Q: The target is profilin from teleost fish: MSWIGYVTSLMDRGYTVDAAIVGCLTGQESVWAAHPGGDFERITPHEIQRLLIKDRGELFSNGLTLANTKCTVLRDRLNEDGVFTMDLRTKGTELQPDTFNICVGKSGQALVLVKGKKDVHGGKLNPMVDDMAAYLRKANL

The starting nanobody, numbered sequentially along its chain, is: QVQLVESGGGLVQVGGSLRLSCVVSGSLDSRSVMGWYRQAPGKRREMVADIAGRYIKIYAGSVKGRFTISRDNAKKTSYLQMNNVKPEDTGVYYCRLLQSGEYWGQGTQVTVSS

Computed backbone of the complex, before any changes:
Amino acid sequence: MSWIGYVTSLMDRGYTVDAAIVGCLTGQESVWAAHPGGDFERITPHEIQRLLIKDRGELFSNGLTLANTKCTVLRDRLNEDGVFTMDLRTKGTELQPDTFNICVGKSGQALVLVKGKKDVHGGKLNPMVDDMAAYLRKANL
Amino acid sequence: QVQLVESGGGLVQVGGSLRLSCVVSGSLDSRSVMGWYRQAPGKRREMVADIAGRYIKIYAGSVKGRFTISRDNAKKTSYLQMNNVKPEDTGVYYCRLLQSGEYWGQGTQVTVSS
């Protein structure tokens, strides 16, 4: 099964603008597939590692980046059994003043990332991300 | 006790359409994976399409753009809409449900004639 098929499924919902599946095992962090031409193609191993740091309070205090785009952490339940999601919002810049919600979901070996279109609430992203992460877990990924 | 019953198989001409249905008796978890698999003579059973929960649809490359999986949780039914069928689509189609356990239907034959 091609990893791009998983990304296509995330993009087919009509309210997403970017999506990626990234490997998150220690020492193997990388983008497995991302929406062609989207920013998530350029997520770095360091950015993946930072999503997974043990000190979750540090993420709330200092934020993080995805493909060099600054994000704030809105809610962090990434390590919470039965949930495994984290909600982010991009920070606006002069060149891109709009903000976008991002949901991150965790499986056994991967993170699922989805960026909503402008004005799409994070709560709309959560069920889709949760379904994909659960699907990957059922496949031992 | 969960049982799956496929229907809608049969003979279809190349380029034609066919819709398969799979009805679940017993409990259906709304976050389950429902799928369609197929097996041609002398080949391994292969995934055709999965629908995971409400939002995720995954297709084999050979059927993408031609087949559509859907589910109706109120009717406890999954559907496989097969369009523009090809001789290579001939085989026995099995419904699969993955939730607290894995369940398979008995299969329905699809034969694509030229």
């Amino acid at each position: 099964m091609s990893w791009i098929g998983y990304v296509t499924s995330l993009m087919d919902r009509g309210y997403t603008v970017d999506a990626a599946i990234v490997g998150c095992l220690t020492g193997q962090e990388s983008v497995w597939a991302a929406h062609p031409g989207g920013d998530f193609e350029r997520i770095t191993p360091h950015e993946i590692q930072r999503l997974l740091i043990k000190d979750r309070g540090e993420l709330f205090s200092n934020g993080l980046t995805l493909a060099n785009t600054k994000c704030t952490v809105l809610r962090d339940r990434l390590n919470e059994d039965g949930v495994f999601t984290m909600d982010l919002r991009t920070k606006g810049t002069e060149l891109q003043p709009d903000t976008f919600n991002i949901c991150v979901g965790k499986s056994g070996q991967a993170l699922v990332l989805v960026k909503g279109k402008k004005d799409v609430h994070g709560g709309k992203l959560n069920p889709m991300v949760d379904d994909m992460a659960a699907y990957l877990r059922k496949a031992n990924l | 006790q969960v049982q799956l019953v496929e229907s809608g198989g049969g003979l279809v001409q190349v380029g034609g359409s066919l819709r398969l249905s799979c009805v679940v008796s017993g409990s259906l978890d709304s976050r389950s994976v429902m799928g369609w698999y197929r097996q041609a003579p002398g080949k391994r059973r292969e995934m055709v399409a999965d629908i995971a929960g409400r939002y995720i649809k995954i297709y084999a490359g050979s059927v993408k753009g031609r087949f559509t999986i859907s589910r109706d949780n109120a009717k406890k039914t999954s559907y496989l809409q097969m369009n523009n069928v090809k001789p290579e689509d001939t085989g026995v189609y099995y419904c699969r449900l993955l939730q607290s356990g894995e369940y398979w239907g008995q299969g329905t034959q699809v034969t694509v004639s030229s």

All structures and binding outcomes here are computed, not measured.

What does A52V do in the binder's CDR2, where Ala52 rests against target Tyr135?

A: Predicted binding is much weaker, and no reliable complex emerges. Valine's branched side chain probably needs more room than Tyr135 leaves. The starting design remains the incumbent, the best so far.

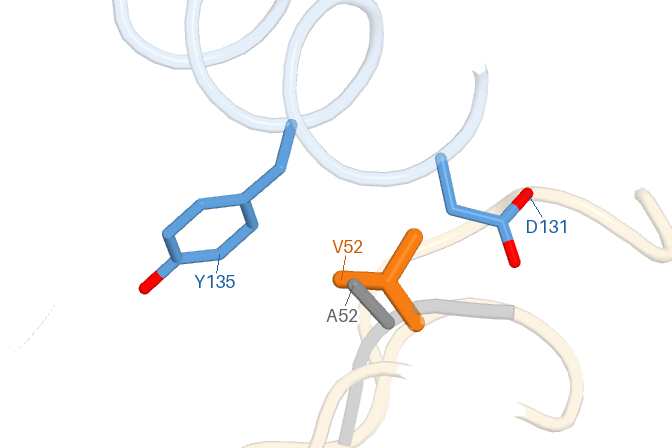
A52V near target Asp131 and Tyr135, with the old side chain gray, the new one orange and target residues blue. Dashes in these pictures mark polar contacts in a single prediction; the text follows the consensus of the predictions, so the two can differ.

Q: Binder Lys57 makes a backbone hydrogen bond to target Ser9. What about K57F?

A: Predicted binding is stronger, so this variant becomes the incumbent. Phe57 keeps the same bond, leaving the gain unexplained by contacts, though removing a positive charge near target Arg13 may help.

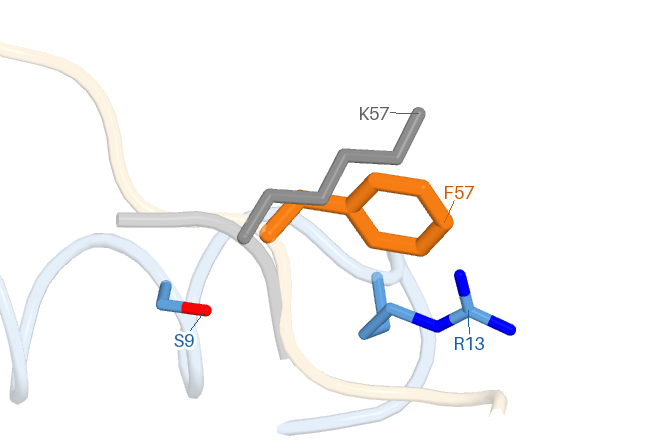
K57F near target Ser9 and Arg13.

Q: R54K/I56A changes Arg54, backbone-bonded to target Asp131, and Ile56, packed against Asp131 and Met132. How does it fare?

A: It is predicted to destabilize the complex greatly, leaving the binder's placement uncertain. Lysine keeps the charge while alanine gives up hydrophobic bulk, but their effects cannot be separated.

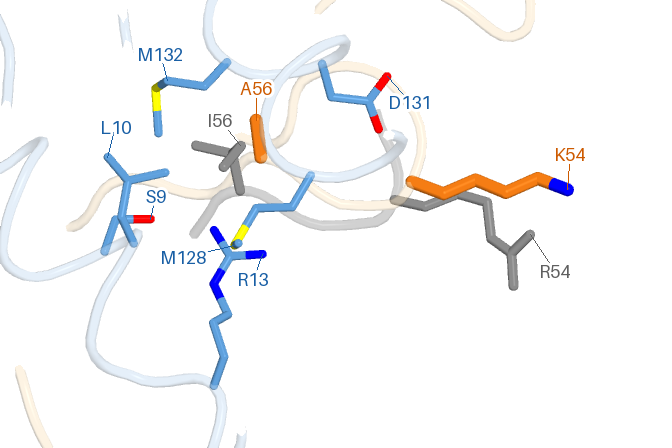
R54K/I56A near target Asp131 and Met132.

Q: And R54I/Y55R/F57P/L98P? Arg54 and Tyr55 make backbone bonds to target Asp131, and Phe57 to Ser9. Tyr55 also lies against target Pro127, Met128 and Asp131, and CDR3's Leu98 against Lys138.

A: Predicted binding is sharply reduced, with no dependable binding mode. Prolines could distort both loops, though any of these mutations might be responsible.

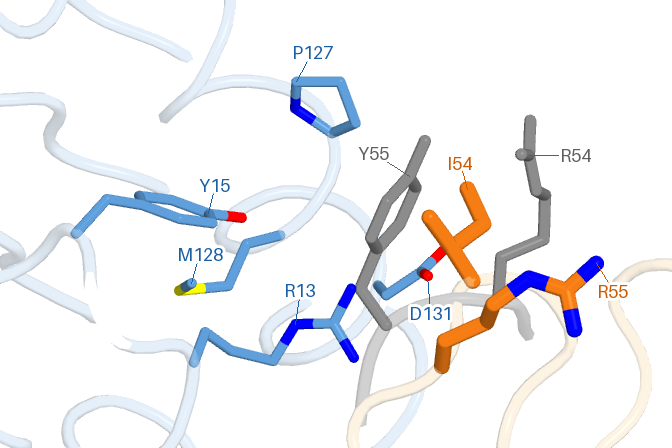
R54I and Y55R, overlaid on the incumbent's pose, near target Pro127, Met128 and Asp131.

Q: What happens with Y55M alone, replacing the ring beside target Pro127, Met128 and Asp131?

A: Predicted binding is far weaker. Met55 keeps those contacts and adds packing and a backbone bond with target Arg13, so the contacts do not explain the loss.

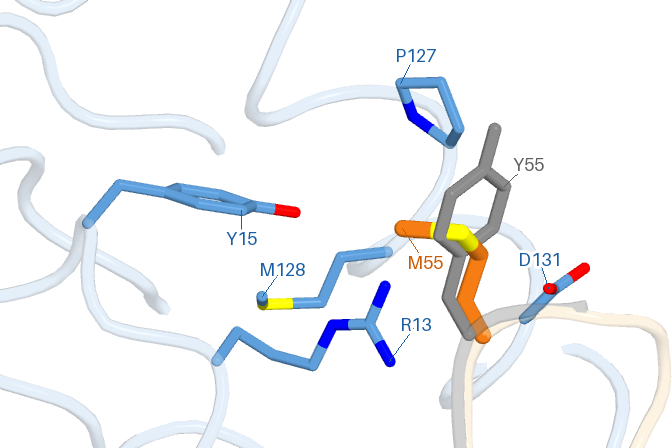
Y55M near target Arg13, Pro127, Met128 and Asp131.

Q: Binder Leu98 leans on target Lys138. What does L98I do?

A: Predicted binding is essentially unchanged, and the incumbent stays. Ile98 only grazes Lys138, suggesting that close packing here matters little.

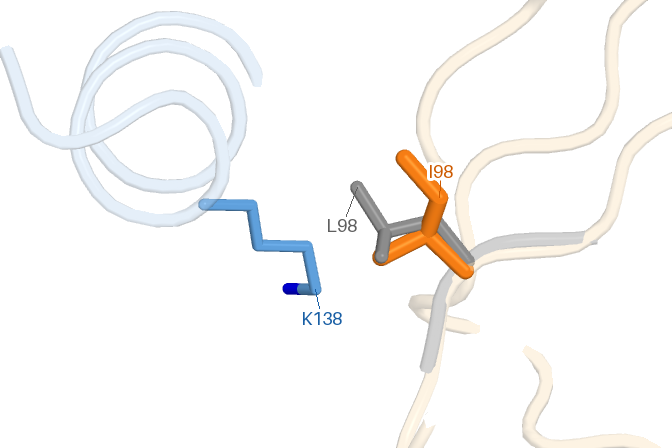
L98I near target Lys138.

Q: How does Y55R fare by itself, at the position touching target Pro127, Met128 and Asp131?

A: The mutation is predicted to destabilize the complex severely, and no convincing arrangement is found. Despite the nearby aspartate, arginine may suit the nonpolar patch poorly and repel target Arg13.

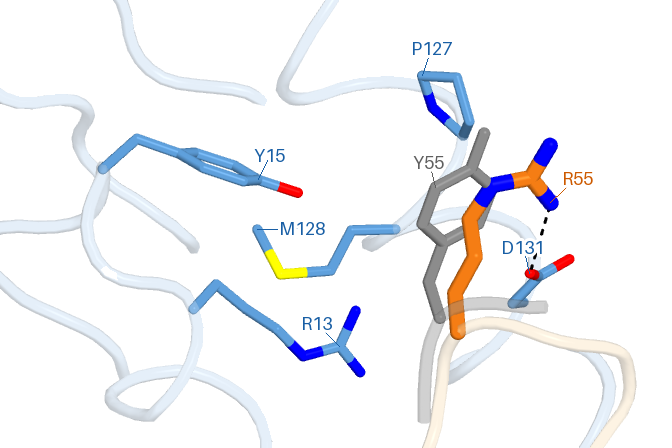
Y55R near target Arg13, Pro127, Met128 and Asp131.

Q: What about I56G/F57E, given Ile56's packing against target Asp131 and Met132 and Phe57's backbone bond to Ser9?

A: Predicted binding is greatly reduced, and the binder has no well-defined position. Glycine removes the packing side chain and may loosen the loop, but glutamate could contribute too.

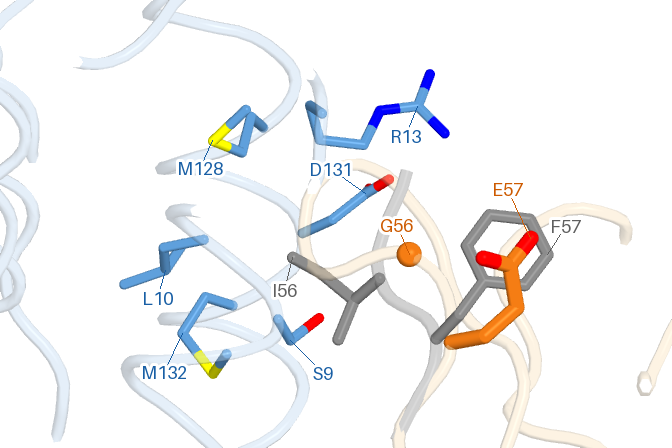
I56G/F57E, overlaid on the incumbent's pose, near target Ser9, Asp131 and Met132.

Q: Consider Y55W/I56V/L98Y/Q99K. Tyr55 meets target Pro127, Met128 and Asp131, Ile56 meets Asp131 and Met132, and Leu98 packs against Lys138, which Gln99 brushes.

A: Predicted binding is weaker. Trp55 and Val56 preserve their contacts, while Lys99 has no lasting partner. Tyr98 and binder Arg31 gain backbone-mediated bonds with Lys138, and Phe57 reaches target Arg13. These added contacts leave the decline unexplained.

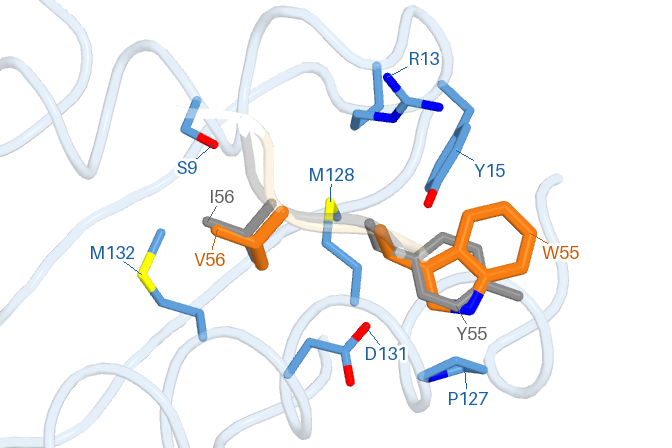
Y55W and I56V near target Pro127, Met128, Asp131 and Met132.

Q: And I56V/I58L? Ile56 touches target Asp131 and Met132, while Ile58 touches Tyr6 and Tyr135.

A: This pair is predicted to stabilize the complex and becomes the incumbent. Val56 holds the same partners, and Leu58 adds target Met1 to the two tyrosines. Leucine may fit that hydrophobic cluster better, although neither mutation is tested alone.

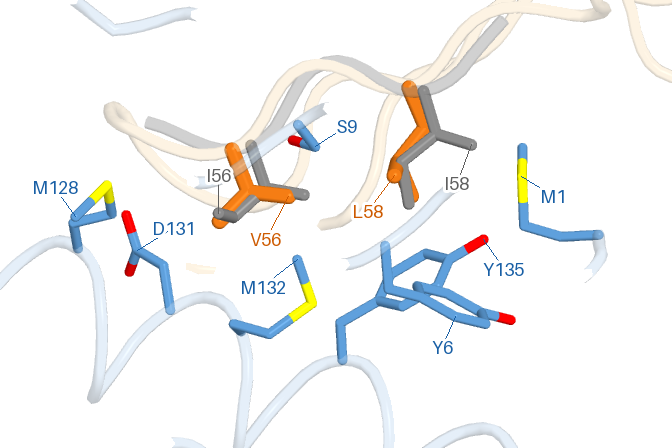
I56V/I58L near target Met1, Tyr6, Met132 and Tyr135.

Q: What comes of V33G/D50N/Y55F/Y59I? CDR1's Val33 and CDR2's Asp50 flank target Tyr135, with Asp50 hydrogen-bonded to it. Tyr55 contacts target Pro127, Met128 and Asp131, and Tyr59 skims Met1.

A: Predicted binding is much weaker. Asn50 keeps the bond and Ile59 still skims Met1, but Gly33 hardly reaches Tyr135. Phe55 trades Met128 for a backbone bond to target Arg13, and Phe57 loses target Ser9. Thinner packing may outweigh gains elsewhere, including a salt bridge from binder Asp29 to target Lys138.

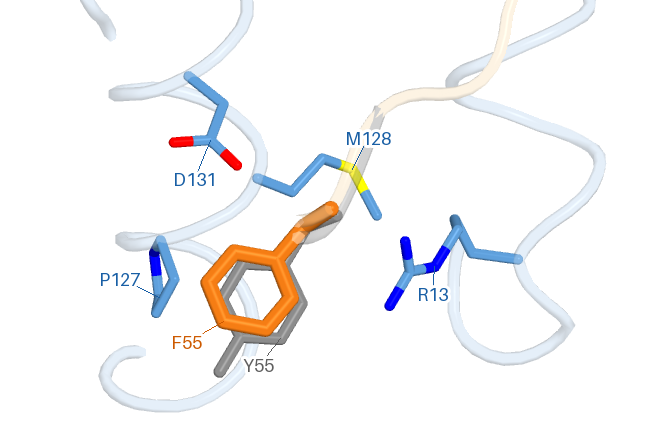
Y55F near target Arg13, Pro127, Met128 and Asp131.

Q: How about V33T/V56Y/F57W/L98V? On the target, Val33 touches Tyr135, Val56 touches Asp131 and Met132, Phe57 bonds to Ser9, and Leu98 touches Lys138.

A: Predicted binding is improved, making this the incumbent. Tyr56 keeps valine's partners, packs against Tyr135 and Ser9, and hydrogen-bonds to Ser9. Trp57 gives up the backbone bond and lies against target Arg13, while Thr33 and Val98 retain their contacts. Tyrosine's reach across both target helices plausibly helps, but the mutations arrive together.

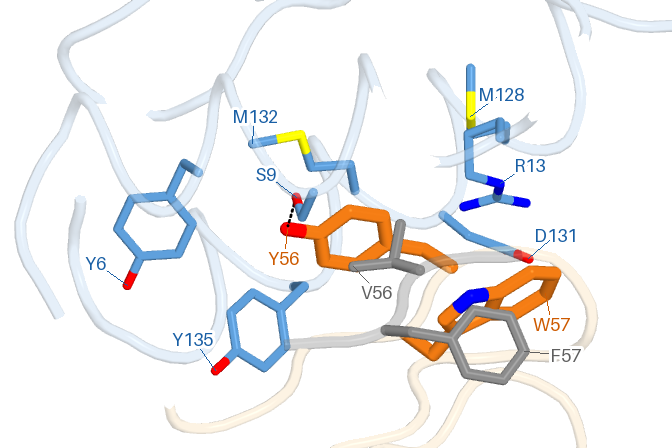
V56Y and F57W near target Ser9, Arg13, Met132 and Tyr135.

Q: D50E/Y56L alters Asp50, bonded to target Tyr135, and Tyr56, which spans Ser9, Asp131, Met132 and Tyr135. What follows?

A: Predicted binding drops steeply. Glu50 keeps its bond, but Leu56 loses Ser9 and Leu58 loses target Met1. Trp57 regains the backbone bond to Ser9, which apparently cannot compensate. The longer glutamate may share the blame.

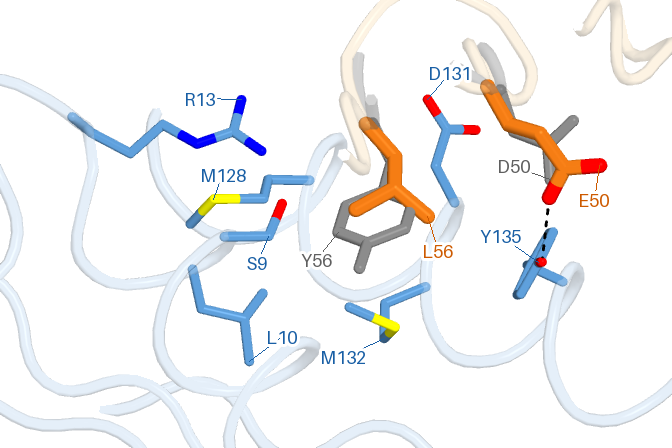
D50E/Y56L near target Ser9, Met132 and Tyr135.

Q: What about S32N/D50Y/Y55R/Y59I? Ser32 and Tyr59 lightly touch target Lys138 and Met1, respectively, and Asp50 bonds to Tyr135. Tyr55 now makes backbone bonds with target Arg13 and Asp131 and packs against Pro127 and Asp131.

A: These are predicted to destabilize the complex greatly, with no trustworthy placement. Y55R, damaging alone earlier, could suffice, and Tyr50 may also crowd Tyr135.

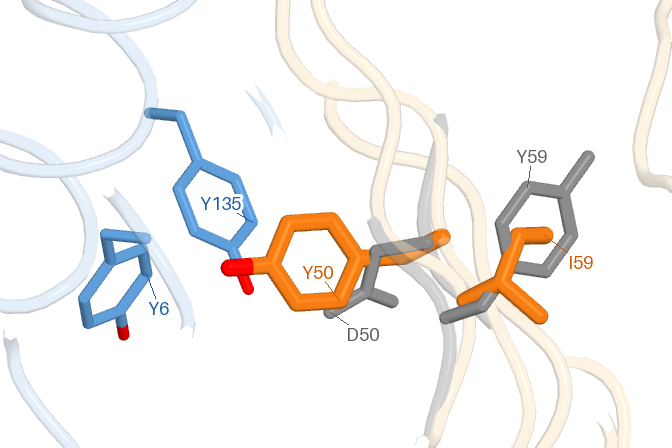
D50Y and Y59I, overlaid on the incumbent's pose, near target Tyr6 and Tyr135.

Q: And Y55I/V98S, with Tyr55 beside target Arg13, Pro127 and Asp131, and Val98 against Lys138?

A: Predicted binding is far weaker, and the complex is poorly defined. Isoleucine's branching may strain the CDR2 turn, though serine's lost hydrophobic surface could also matter.

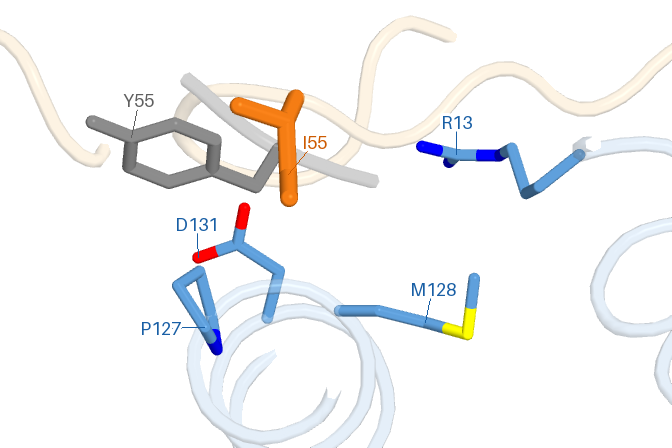
Y55I near target Arg13, Pro127 and Asp131.

Q: What does Y55S do to that same site by target Arg13, Pro127 and Asp131?

A: Predicted binding is reduced. Ser55 keeps the backbone bonds and packing partners and adds a hydrogen bond to Asp131. That bond may partly offset the missing ring, which could explain a milder loss than with methionine or arginine earlier.

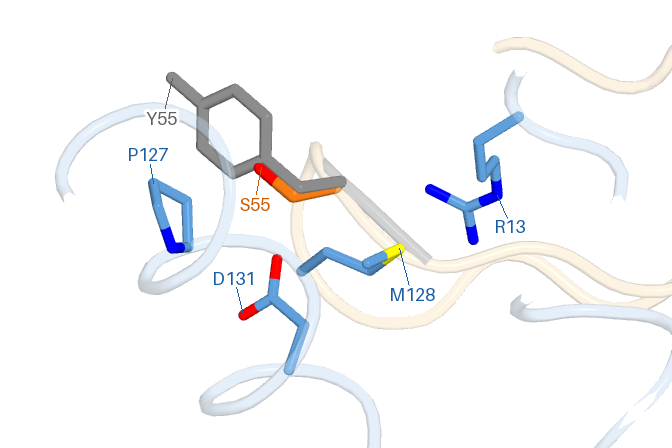
Y55S near target Arg13, Pro127 and Asp131.

Q: How does T33S/Y56D fare? Thr33 sits against target Tyr135, and Tyr56 contacts Ser9, Asp131, Met132 and Tyr135.

A: Much weaker binding is predicted, without a credible binding mode. Asp56 would put a negative charge beside Asp131 and nonpolar Met132, and Ser33 may cover Tyr135 less well.

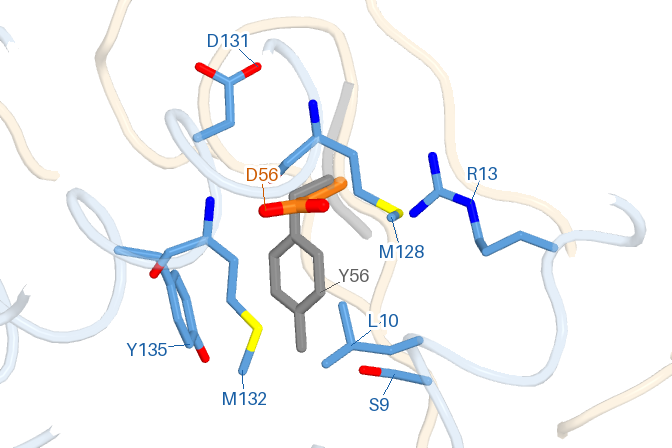
Y56D, overlaid on the incumbent's pose, near target Ser9, Asp131, Met132 and Tyr135.

Q: What about Y56I alone, returning the starting residue to the position that bridges target Ser9, Asp131, Met132 and Tyr135?

A: It is predicted to destabilize the complex substantially. Ile56 keeps only Asp131 and Met132, although Trp57 regains its bond to Ser9 and binder Met47 reaches target Met1. This isolates tyrosine's value in this design, probably from both its ring and its hydroxyl.

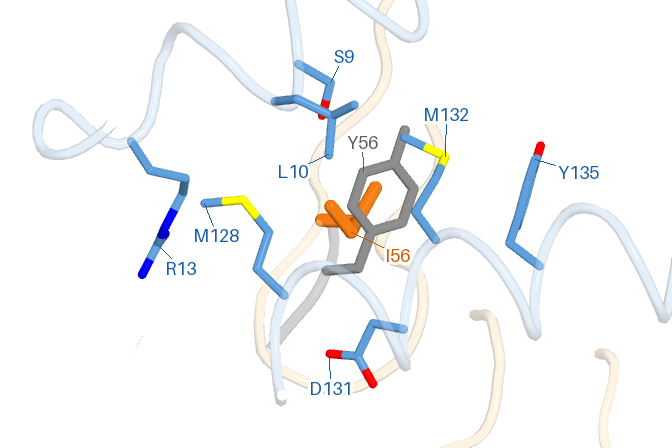
Y56I near target Ser9, Asp131, Met132 and Tyr135.

Q: Which design is best overall?

A: The incumbent carrying V33T/I56Y/K57W/I58L/L98V relative to the start has a confidently modelled interface and far stronger predicted binding than the starting nanobody. Its sequence is: QVQLVESGGGLVQVGGSLRLSCVVSGSLDSRSTMGWYRQAPGKRREMVADIAGRYYWLYAGSVKGRFTISRDNAKKTSYLQMNNVKPEDTGVYYCRLVQSGEYWGQGTQVTVSS

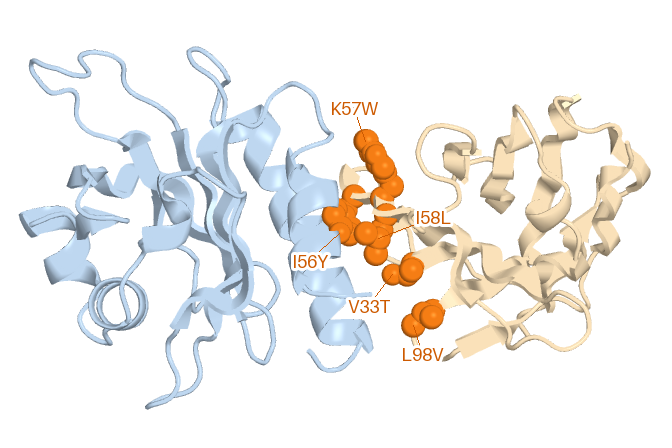
The final complex, with the target pale blue, the binder pale orange and side chains differing from the start as orange spheres.

Q: What does this target want from a binder?

A: The predictions favor a CDR2 that covers profilin's two terminal helices. Binder position 56 does best with tyrosine, bonding to target Ser9 and packing against Asp131, Met132 and Tyr135. Position 55 also favors tyrosine, beside target Pro127, with the backbone at 54 and 55 bonding to Asp131. An aromatic residue suits 57, near target Arg13, and leucine suits 58, against Met1, Tyr6 and Tyr135.

Around target Tyr135, the favored design has a small Ala52, a hydrogen-bonding Asp50 and a compact Thr33. At the edges, binder Arg31 forms salt bridges with target Asp130 and Asp131, framework Lys64 pairs with target Asp12, and position 98 appears to accept several aliphatic side chains beside Lys138.

The predictions argue against added bulk at 52, replacing Tyr55, especially with arginine or methionine, and exchanging Tyr56 for an aliphatic residue. Very small or acidic residues at 56 and prolines in the loops also look unfavorable, though they appear only alongside other mutations.